# Mutating a nanobody against a Eubacteriales glutaredoxin

The target is glutaredoxin from Eubacteriales, possibly a single domain of the protein.

Target sequence: MSKKVIVYGNQGCPDCVKLKELFDREGIRYGEVDVLAGLGHFKKFLLLRDTHKEAFGPIIAQGKIGIPAVVVDDTDVYAELKADEADLSLFR

Starting nanobody, numbered sequentially along the chain: QVQLQESGGGLVQAGGSLRLSCAASGSNRVLPRMGWYRQAPGKQREFVAISLLSGDVEAGSVKGRFTISRDNAKNTVYLQMNSLEPEDTAVYYCNVFKRVRNYWGQGTQVTVSA

Co-folded model of the target and the binder:
Amino acid sequence: MSKKVIVYGNQGCPDCVKLKELFDREGIRYGEVDVLAGLGHFKKFLLLRDTHKEAFGPIIAQGKIGIPAVVVDDTDVYAELKADEADLSLFR
Amino acid sequence: QVQLQESGGGLVQAGGSLRLSCAASGSNRVLPRMGWYRQAPGKQREFVAISLLSGDVEAGSVKGRFTISRDNAKNTVYLQMNSLEPEDTAVYYCNVFKRVRNYWGQGTQVTVSA
Repeated sequence: MSKKVIVYGNQGCPDCVKLKELFDREGIRYGEVDVLAGLGHFKKFLLLRDTHKEAFGPIIAQGKIGIPAVVVDDTDVYAELKADEADLSLFR
Repeated sequence: QVQLQESGGGLVQAGGSLRLSCAASGSNRVLPRMGWYRQAPGKQREFVAISLLSGDVEAGSVKGRFTISRDNAKNTVYLQMNSLEPEDTAVYYCNVFKRVRNYWGQGTQVTVSA
């Protein structure tokens, strides 16, 4: 029933904080990757961007990082997910 | 629920121009993110341009040649393509991103001959 949800983000990103607060309030279980915690985490995020150009293309063109980024079941990628746009059914 | 209809594709010689249009139906509200992607044979679908309520953005590879614009009253987005090159040959897809869902048109073929 539950989906595997991984959130790529960082505490210095207000949108990341808002999204995690929403997920916590709504009982959505998720794992976290702090993209700035170290080179390993940073490399993992860069690989995500490099392999999902459809999702990240507009973000890269704007000179943005693309966090929070959410990966569901290792397949669905939501770049720069805004809390007020989140359809929670996608993460349960 | 959002339905998209592209028009304006066709065959054009290098150096020429085309204007693509995409009308969105099924929404009474201004759509905050409308844009264009393209897919050439054997390649991944790639971002071309997006019109946000906060401003318009074109991919670096088409900046200066392609210009996106929109008519919010009609929920219609346009792509003006100038100085077309053979590498611009692709199926061009209209895209709306709404509440983490992507809506795609059927695509319109653009073919640029040398």

All structures here are models, and every effect on binding is a computed estimate that no experiment has tested.

## Trial 1: arginine 33 to valine, arginine 99 to lysine, arginine 101 to lysine

These three mutations are likely a setback. In the starting binder, Arg33 in the CDR1 loop forms a salt bridge with target Glu85. In CDR3, Arg101 forms another with target Asp87, while Arg99 grazes both acids.

The variant cannot be placed reliably on the target, so its contacts are unknown. Valine removes a positive charge and lysine shortens the reach of one, but their effects cannot be separated here. The starting sequence remains the working design.

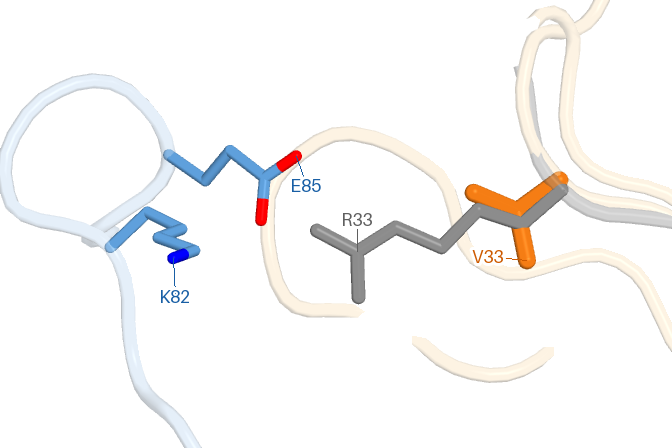
Arginine 33 to valine, overlaid on the earlier pose near target Lys82 and Glu85, with the old side chain gray, the new one orange and target residues blue. Each close-up shows one of several predicted models, with close polar atoms joined by dashes; the discussion ignores those that don't recur across predictions.

## Trial 2: arginine 33 to glutamate

Arginine 33 to glutamate is expected to weaken the complex. Again the model settles on no dependable arrangement. The mutation puts a negative charge where the binder paired with target Glu85, so attraction plausibly gives way to repulsion. Arg33 stays.

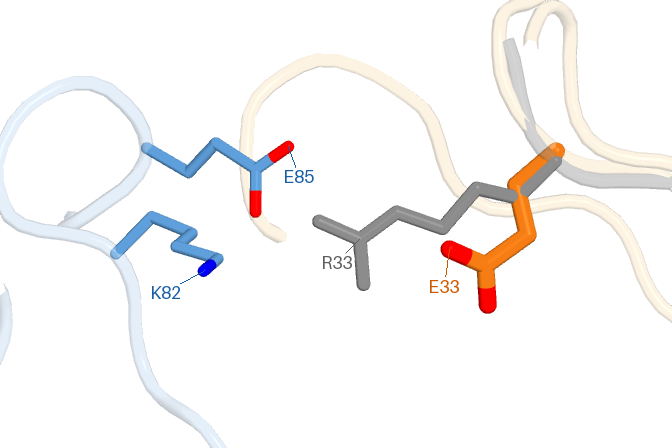
Arginine 33 to glutamate, overlaid on the earlier pose, with target Lys82 and Glu85.

## Trial 3: glycine 55 to lysine

With glycine 55 changed to lysine, the complex is predicted to form more readily. Binder Gly55, in CDR2, has no side chain and makes no lasting contact, whereas Lys55 rests against target Gln62. A long, flexible side chain with a polar tip probably suits this glutamine by spanning a gap that glycine leaves open. Lys55 joins the working design.

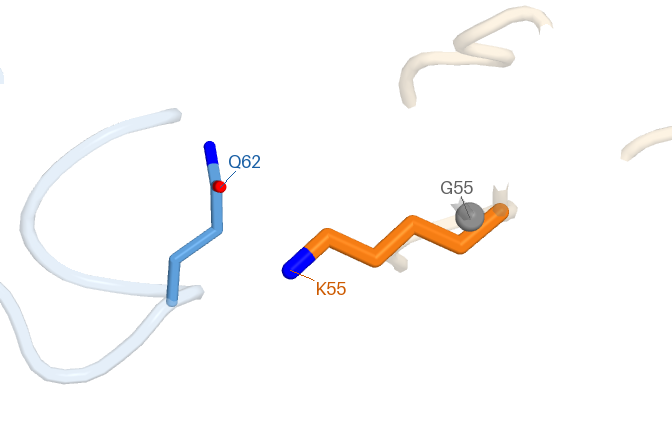
Glycine 55 to lysine, with target Gln62.

## Trial 4: valine 100 to alanine, arginine 101 to histidine

This pair of CDR3 mutations outperforms the working design in the predictions. Binder Ala100 keeps valine's contact with target Tyr78. His101 trades arginine's salt bridge with target Asp87 for a hydrogen bond, and lies against both that residue and target Leu90. Binder Arg99 also settles against target Asp87.

The more compact side chains may let the loop sit closer, although neither mutation can be credited alone. Both are carried forward.

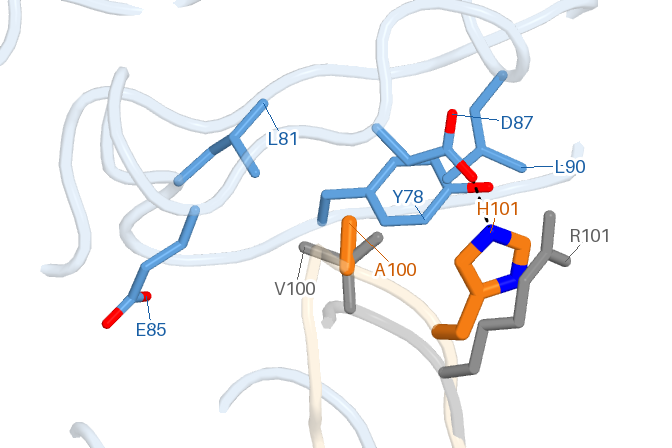
Valine 100 to alanine and arginine 101 to histidine, with target Tyr78, Leu81, Glu85, Asp87 and Leu90.

## Trial 5: arginine 33 to serine, valine 57 to tyrosine

Together these mutations make for a much worse predicted binder, with no trustworthy placement on the target. Serine cannot reproduce the salt bridge from binder Arg33 to target Glu85. In CDR2, tyrosine may be too bulky for the spot where Val57 meets target Ala61 and Gln62. Either could be responsible, and neither is kept.

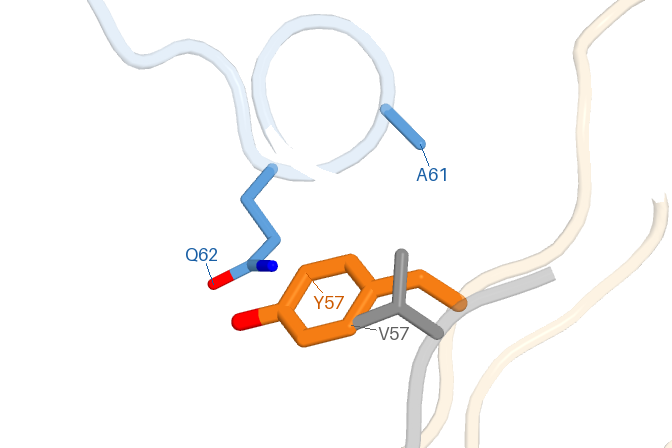
Valine 57 to tyrosine, with target Ala61 and Gln62.

## Trial 6: arginine 99 to aspartate

The arginine 99 to aspartate variant is predicted to bind far worse. Binder Arg99 lies along target Glu85 and Asp87, hydrogen-bonds to the backbone of target Ala86, and shares a backbone-to-backbone hydrogen bond with target Asp87. Asp99 only brushes the two acids, and neighboring Ala100 shifts from target Tyr78 to Ala86.

A short, negative side chain probably cannot hold CDR3 against this acidic target loop. The working design keeps Arg99.

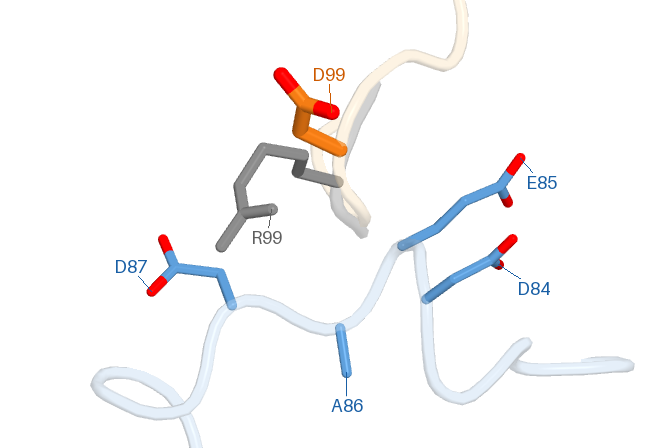
Arginine 99 to aspartate, with target Asp84, Glu85, Ala86 and Asp87.

## Trial 7: arginine 33 to leucine, leucine 52 to methionine, lysine 55 to proline

This combination is likely a major setback, and it yields no reliable model of the complex. Leucine lacks the charge that pairs binder Arg33 with target Glu85. Proline constrains the CDR2 backbone and lacks the reach of Lys55 toward target Gln62. Binder Leu52 only skims that glutamine, so the role of methionine is harder to guess. All three are dropped.

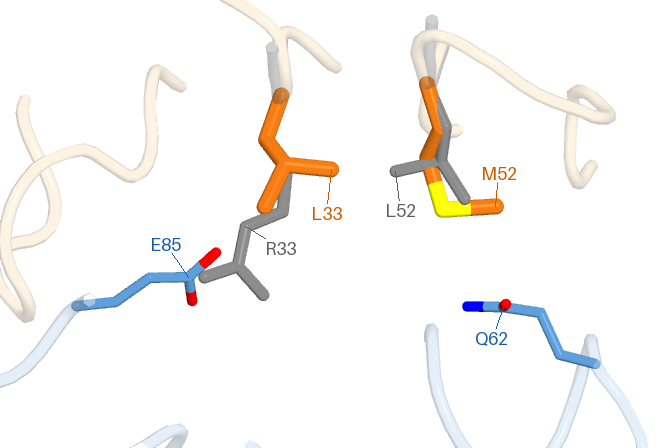
Leucine 52 to methionine and arginine 33 to leucine, overlaid on the earlier pose, with target Gln62 and Glu85.

## Trial 8: valine 57 to histidine

Valine 57 to histidine is expected to loosen the complex. Binder Val57 sits against both Ala61 and Gln62 on a target helix, while His57 retains only the glutamine contact. The small, nonpolar valine may fit this surface better than a polar ring does, and it stays.

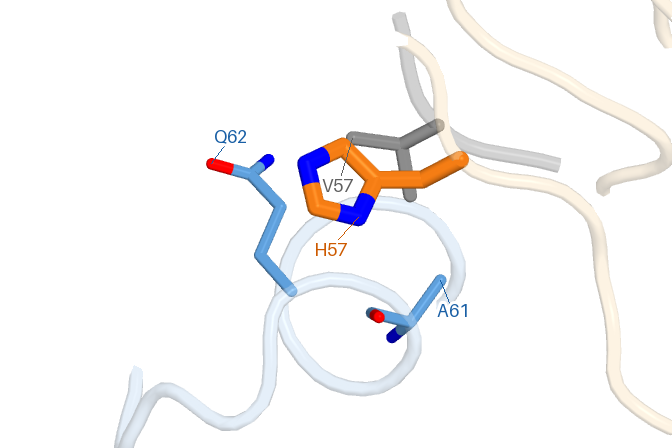
Valine 57 to histidine, with target Ala61 and Gln62.

## Trial 9: valine 57 to threonine, arginine 99 to histidine

With these two mutations, the complex is predicted to form far less readily. How the variant would sit is uncertain, so only the old contacts offer clues. Threonine resembles valine in shape but brings a hydroxyl toward target Ala61 and Gln62. Histidine is shorter than arginine and mostly neutral, probably a poor substitute beside target Glu85 and Asp87. Neither is adopted.

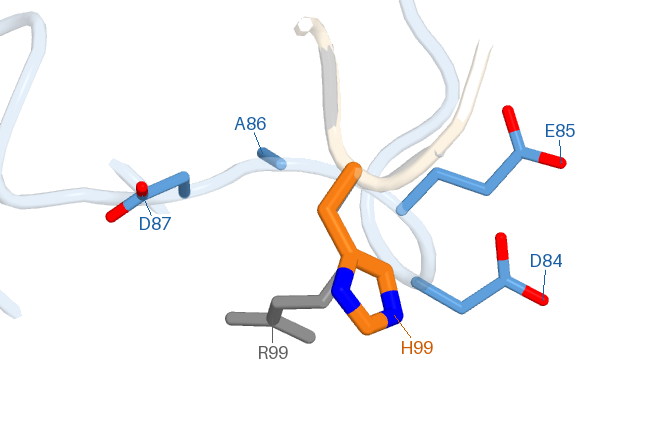
Arginine 99 to histidine, with target Asp84, Glu85, Ala86 and Asp87.

## Trial 10: arginine 99 to lysine, alanine 100 to asparagine, histidine 101 to serine

This set is computed to underperform the working design. Binder Lys99 retains only a faint contact with target Glu85, without arginine's hydrogen bonds. Asn100 leans on target Leu81 instead of Tyr78, and Ser101 loses histidine's hold on target Asp87 and Leu90.

Positive charge at position 99 does not by itself preserve the loop's contacts here, though the neighboring mutations may share the blame. The set is discarded.

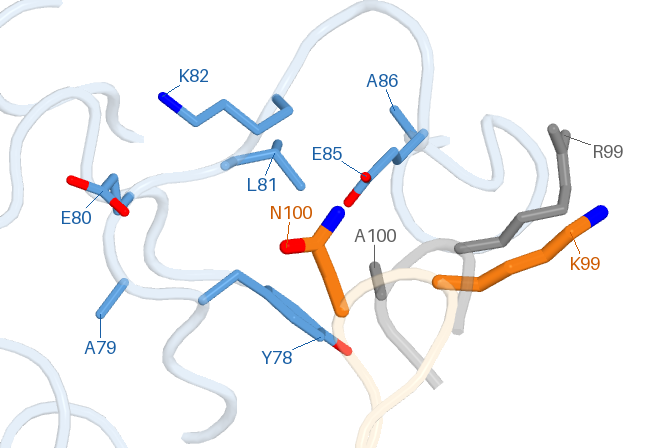
Alanine 100 to asparagine and arginine 99 to lysine, with target residues including Tyr78, Leu81, Glu85 and Ala86.

## Trial 11: alanine 100 to phenylalanine, histidine 101 to glutamine

In the model, these mutations make for a far worse binder. Binder Phe100 keeps alanine's contact with target Tyr78 and spreads across target Leu81, Lys82, Glu85 and Ala86. However, Gln101 hardly reaches target Asp87 and Leu90, and binder Arg99 no longer rests on that aspartate.

The large ring may displace its neighbors, or glutamine may replace histidine poorly. Either way, broader contact at one position can accompany a poorer interface overall. Both mutations are left behind.

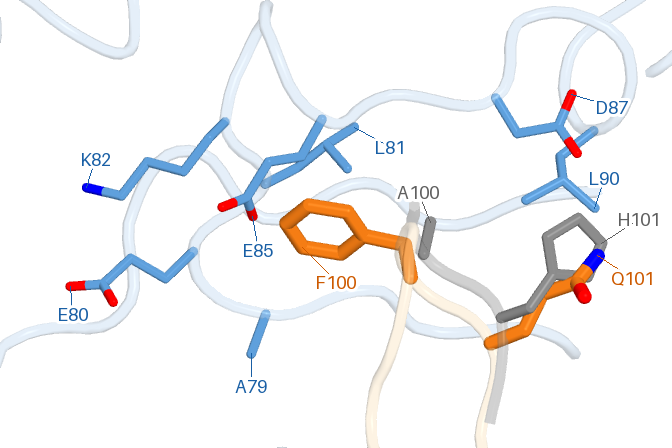
Alanine 100 to phenylalanine and histidine 101 to glutamine, with target residues including Leu81, Lys82, Glu85, Asp87 and Leu90.

## Trial 12: lysine 55 to proline, valine 57 to isoleucine, alanine 100 to serine

This variant is expected to bind much worse, and no convincing pose emerges. The mutations affect two patches at once: binder Lys55 and Val57 face the target helix around Gln62, while Ala100 faces target Tyr78. Proline's rigidity, isoleucine's extra bulk and serine's polarity are all possible causes. The working design is unchanged.

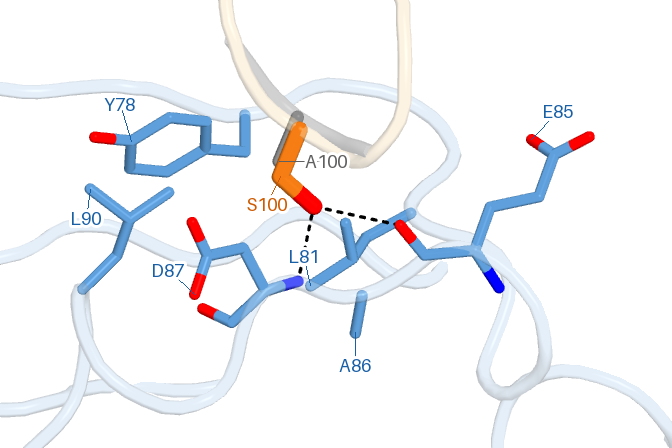
Alanine 100 to serine, with target residues including Tyr78, Leu81 and Leu90.

## Trial 13: proline 32 to lysine, glutamate 58 to histidine, phenylalanine 97 to tyrosine

These three mutations are likely a large improvement. Binder Pro32 in CDR1 and Phe97 in CDR3 make no consistent contact, and their replacements come just within reach of target Glu85 and Leu81, respectively. In CDR2, His58 grazes target Ala61 as glutamate does. Elsewhere, binder Lys55 gains a hydrogen bond to target Gln62, while framework Tyr37 loses one to the backbone of target Glu54.

These small shifts do not explain so large a gain. Adding a lysine and removing a glutamate may suit the acidic site, but no mutation is tested alone. All three enter the working design.

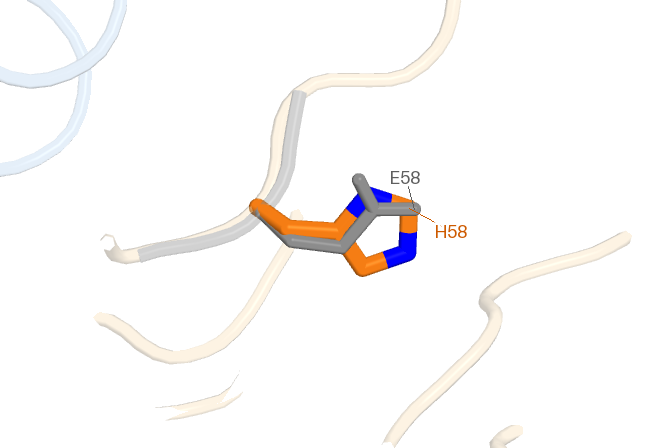
Glutamate 58 to histidine, with no target residue close enough to be drawn.

## Trial 14: isoleucine 50 to valine, arginine 99 to serine, histidine 101 to arginine

This trio is expected to weaken the complex greatly. In CDR2, binder Ile50 lightly touches target Pro58 and Gln62, and valine reaches only the proline. Ser99 gives up arginine's close fit against target Glu85 and Asp87, along with the backbone hydrogen bond. Arg101 restores its salbridge partner, target Asp87, and contacts target Leu90, while binder Tyr37 regains its hydrogen bond to target Glu54.

The recovered interactions do not compensate. Losing Arg99 is a plausible cause, in line with the other variants there, and none of the three is kept.

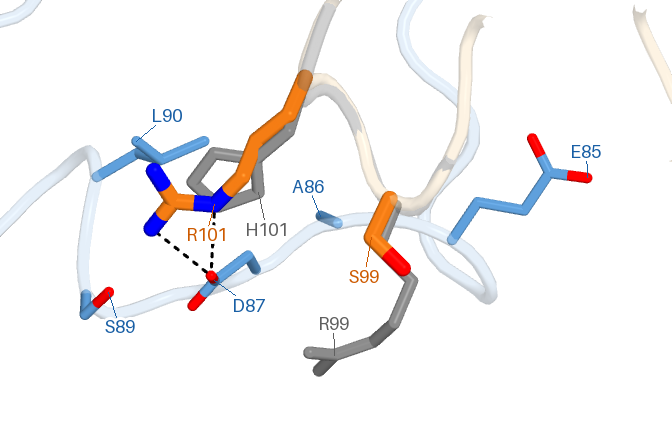
Arginine 99 to serine and histidine 101 to arginine, with target Glu85, Ala86, Asp87, Ser89 and Leu90.

## Trial 15: valine 57 to histidine

With valine 57 changed to histidine in the updated working design, the complex is predicted to form less readily. This time binder His57 keeps contact with target Ala61 and Gln62 and hydrogen-bonds to the alanine's backbone. Binder Tyr37 recovers its bond to target Glu54, and Ile50 closes onto target Pro58.

However, binder Lys55 loses its hydrogen bond to target Gln62. The contacts differ from those in trial 8, but both results suggest that histidine is awkward to accommodate beside this helix. Val57 stays.

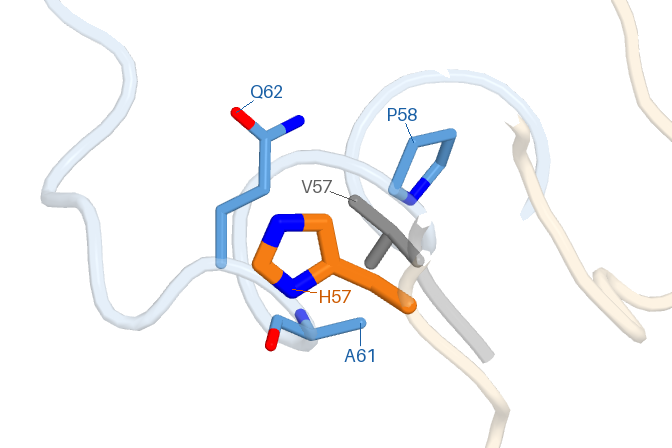
Valine 57 to histidine, with target Pro58, Ala61 and Gln62.

## Trial 16: histidine 101 to asparagine

Histidine 101 to asparagine is predicted to fall short of the working design. Binder Asn101 preserves the hydrogen bond to target Asp87 and the contact with target Leu90, but no longer lies snugly against the aspartate. Histidine's ring therefore seems to supply useful surface beyond its hydrogen bond, and it is retained.

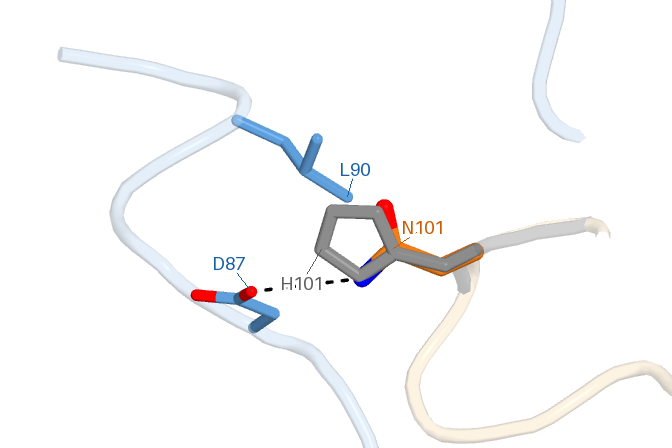
Histidine 101 to asparagine, with target Asp87 and Leu90.

## The final design

The best design overall comes from trial 13. It carries glycine 55 to lysine, valine 100 to alanine, arginine 101 to histidine, proline 32 to lysine, glutamate 58 to histidine and phenylalanine 97 to tyrosine. It is predicted to bind far better than the start, and its interface is modeled with confidence.

Final sequence: QVQLQESGGGLVQAGGSLRLSCAASGSNRVLKRMGWYRQAPGKQREFVAISLLSKDVHAGSVKGRFTISRDNAKNTVYLQMNSLEPEDTAVYYCNVYKRAHNYWGQGTQVTVSA

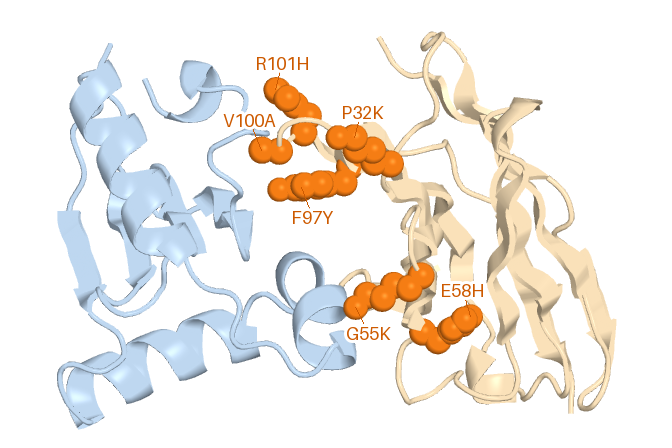
The whole final complex, with the target pale blue, the binder pale orange and side chains that differ from the start as orange spheres.

## What this target wants from a binder

At the target's acidic loop around Glu85 and Asp87, the predictions favor a long, positive arginine at binder position 99. Beside it they favor a small alanine at 100 against target Tyr78, together with a histidine at 101 that hydrogen-bonds to target Asp87 and rests on target Leu90. They also favor keeping binder Arg33: every variant lacking it fares worse, although its salt bridge is not among the final model's main contacts.

Along the target helix, the predictions favor a lysine at binder position 55 that reaches target Gln62, and a compact, nonpolar valine at 57. The binder's framework completes the interface, with Phe47 on target Gly57, Pro58 and Ala61. Framework Tyr37 and Trp104 flank target Glu54, which forms a salt bridge with binder Arg45. No trial varies these framework residues. At the margins, binder Lys32, His58 and Tyr97 are favored as a group.

The predictions argue against acidic side chains at binder positions 33 and 99, histidine at 57 and asparagine at 101. Proline at 55 and large aromatic rings at 57 or 100 also look unfavorable, though they appear only alongside other mutations.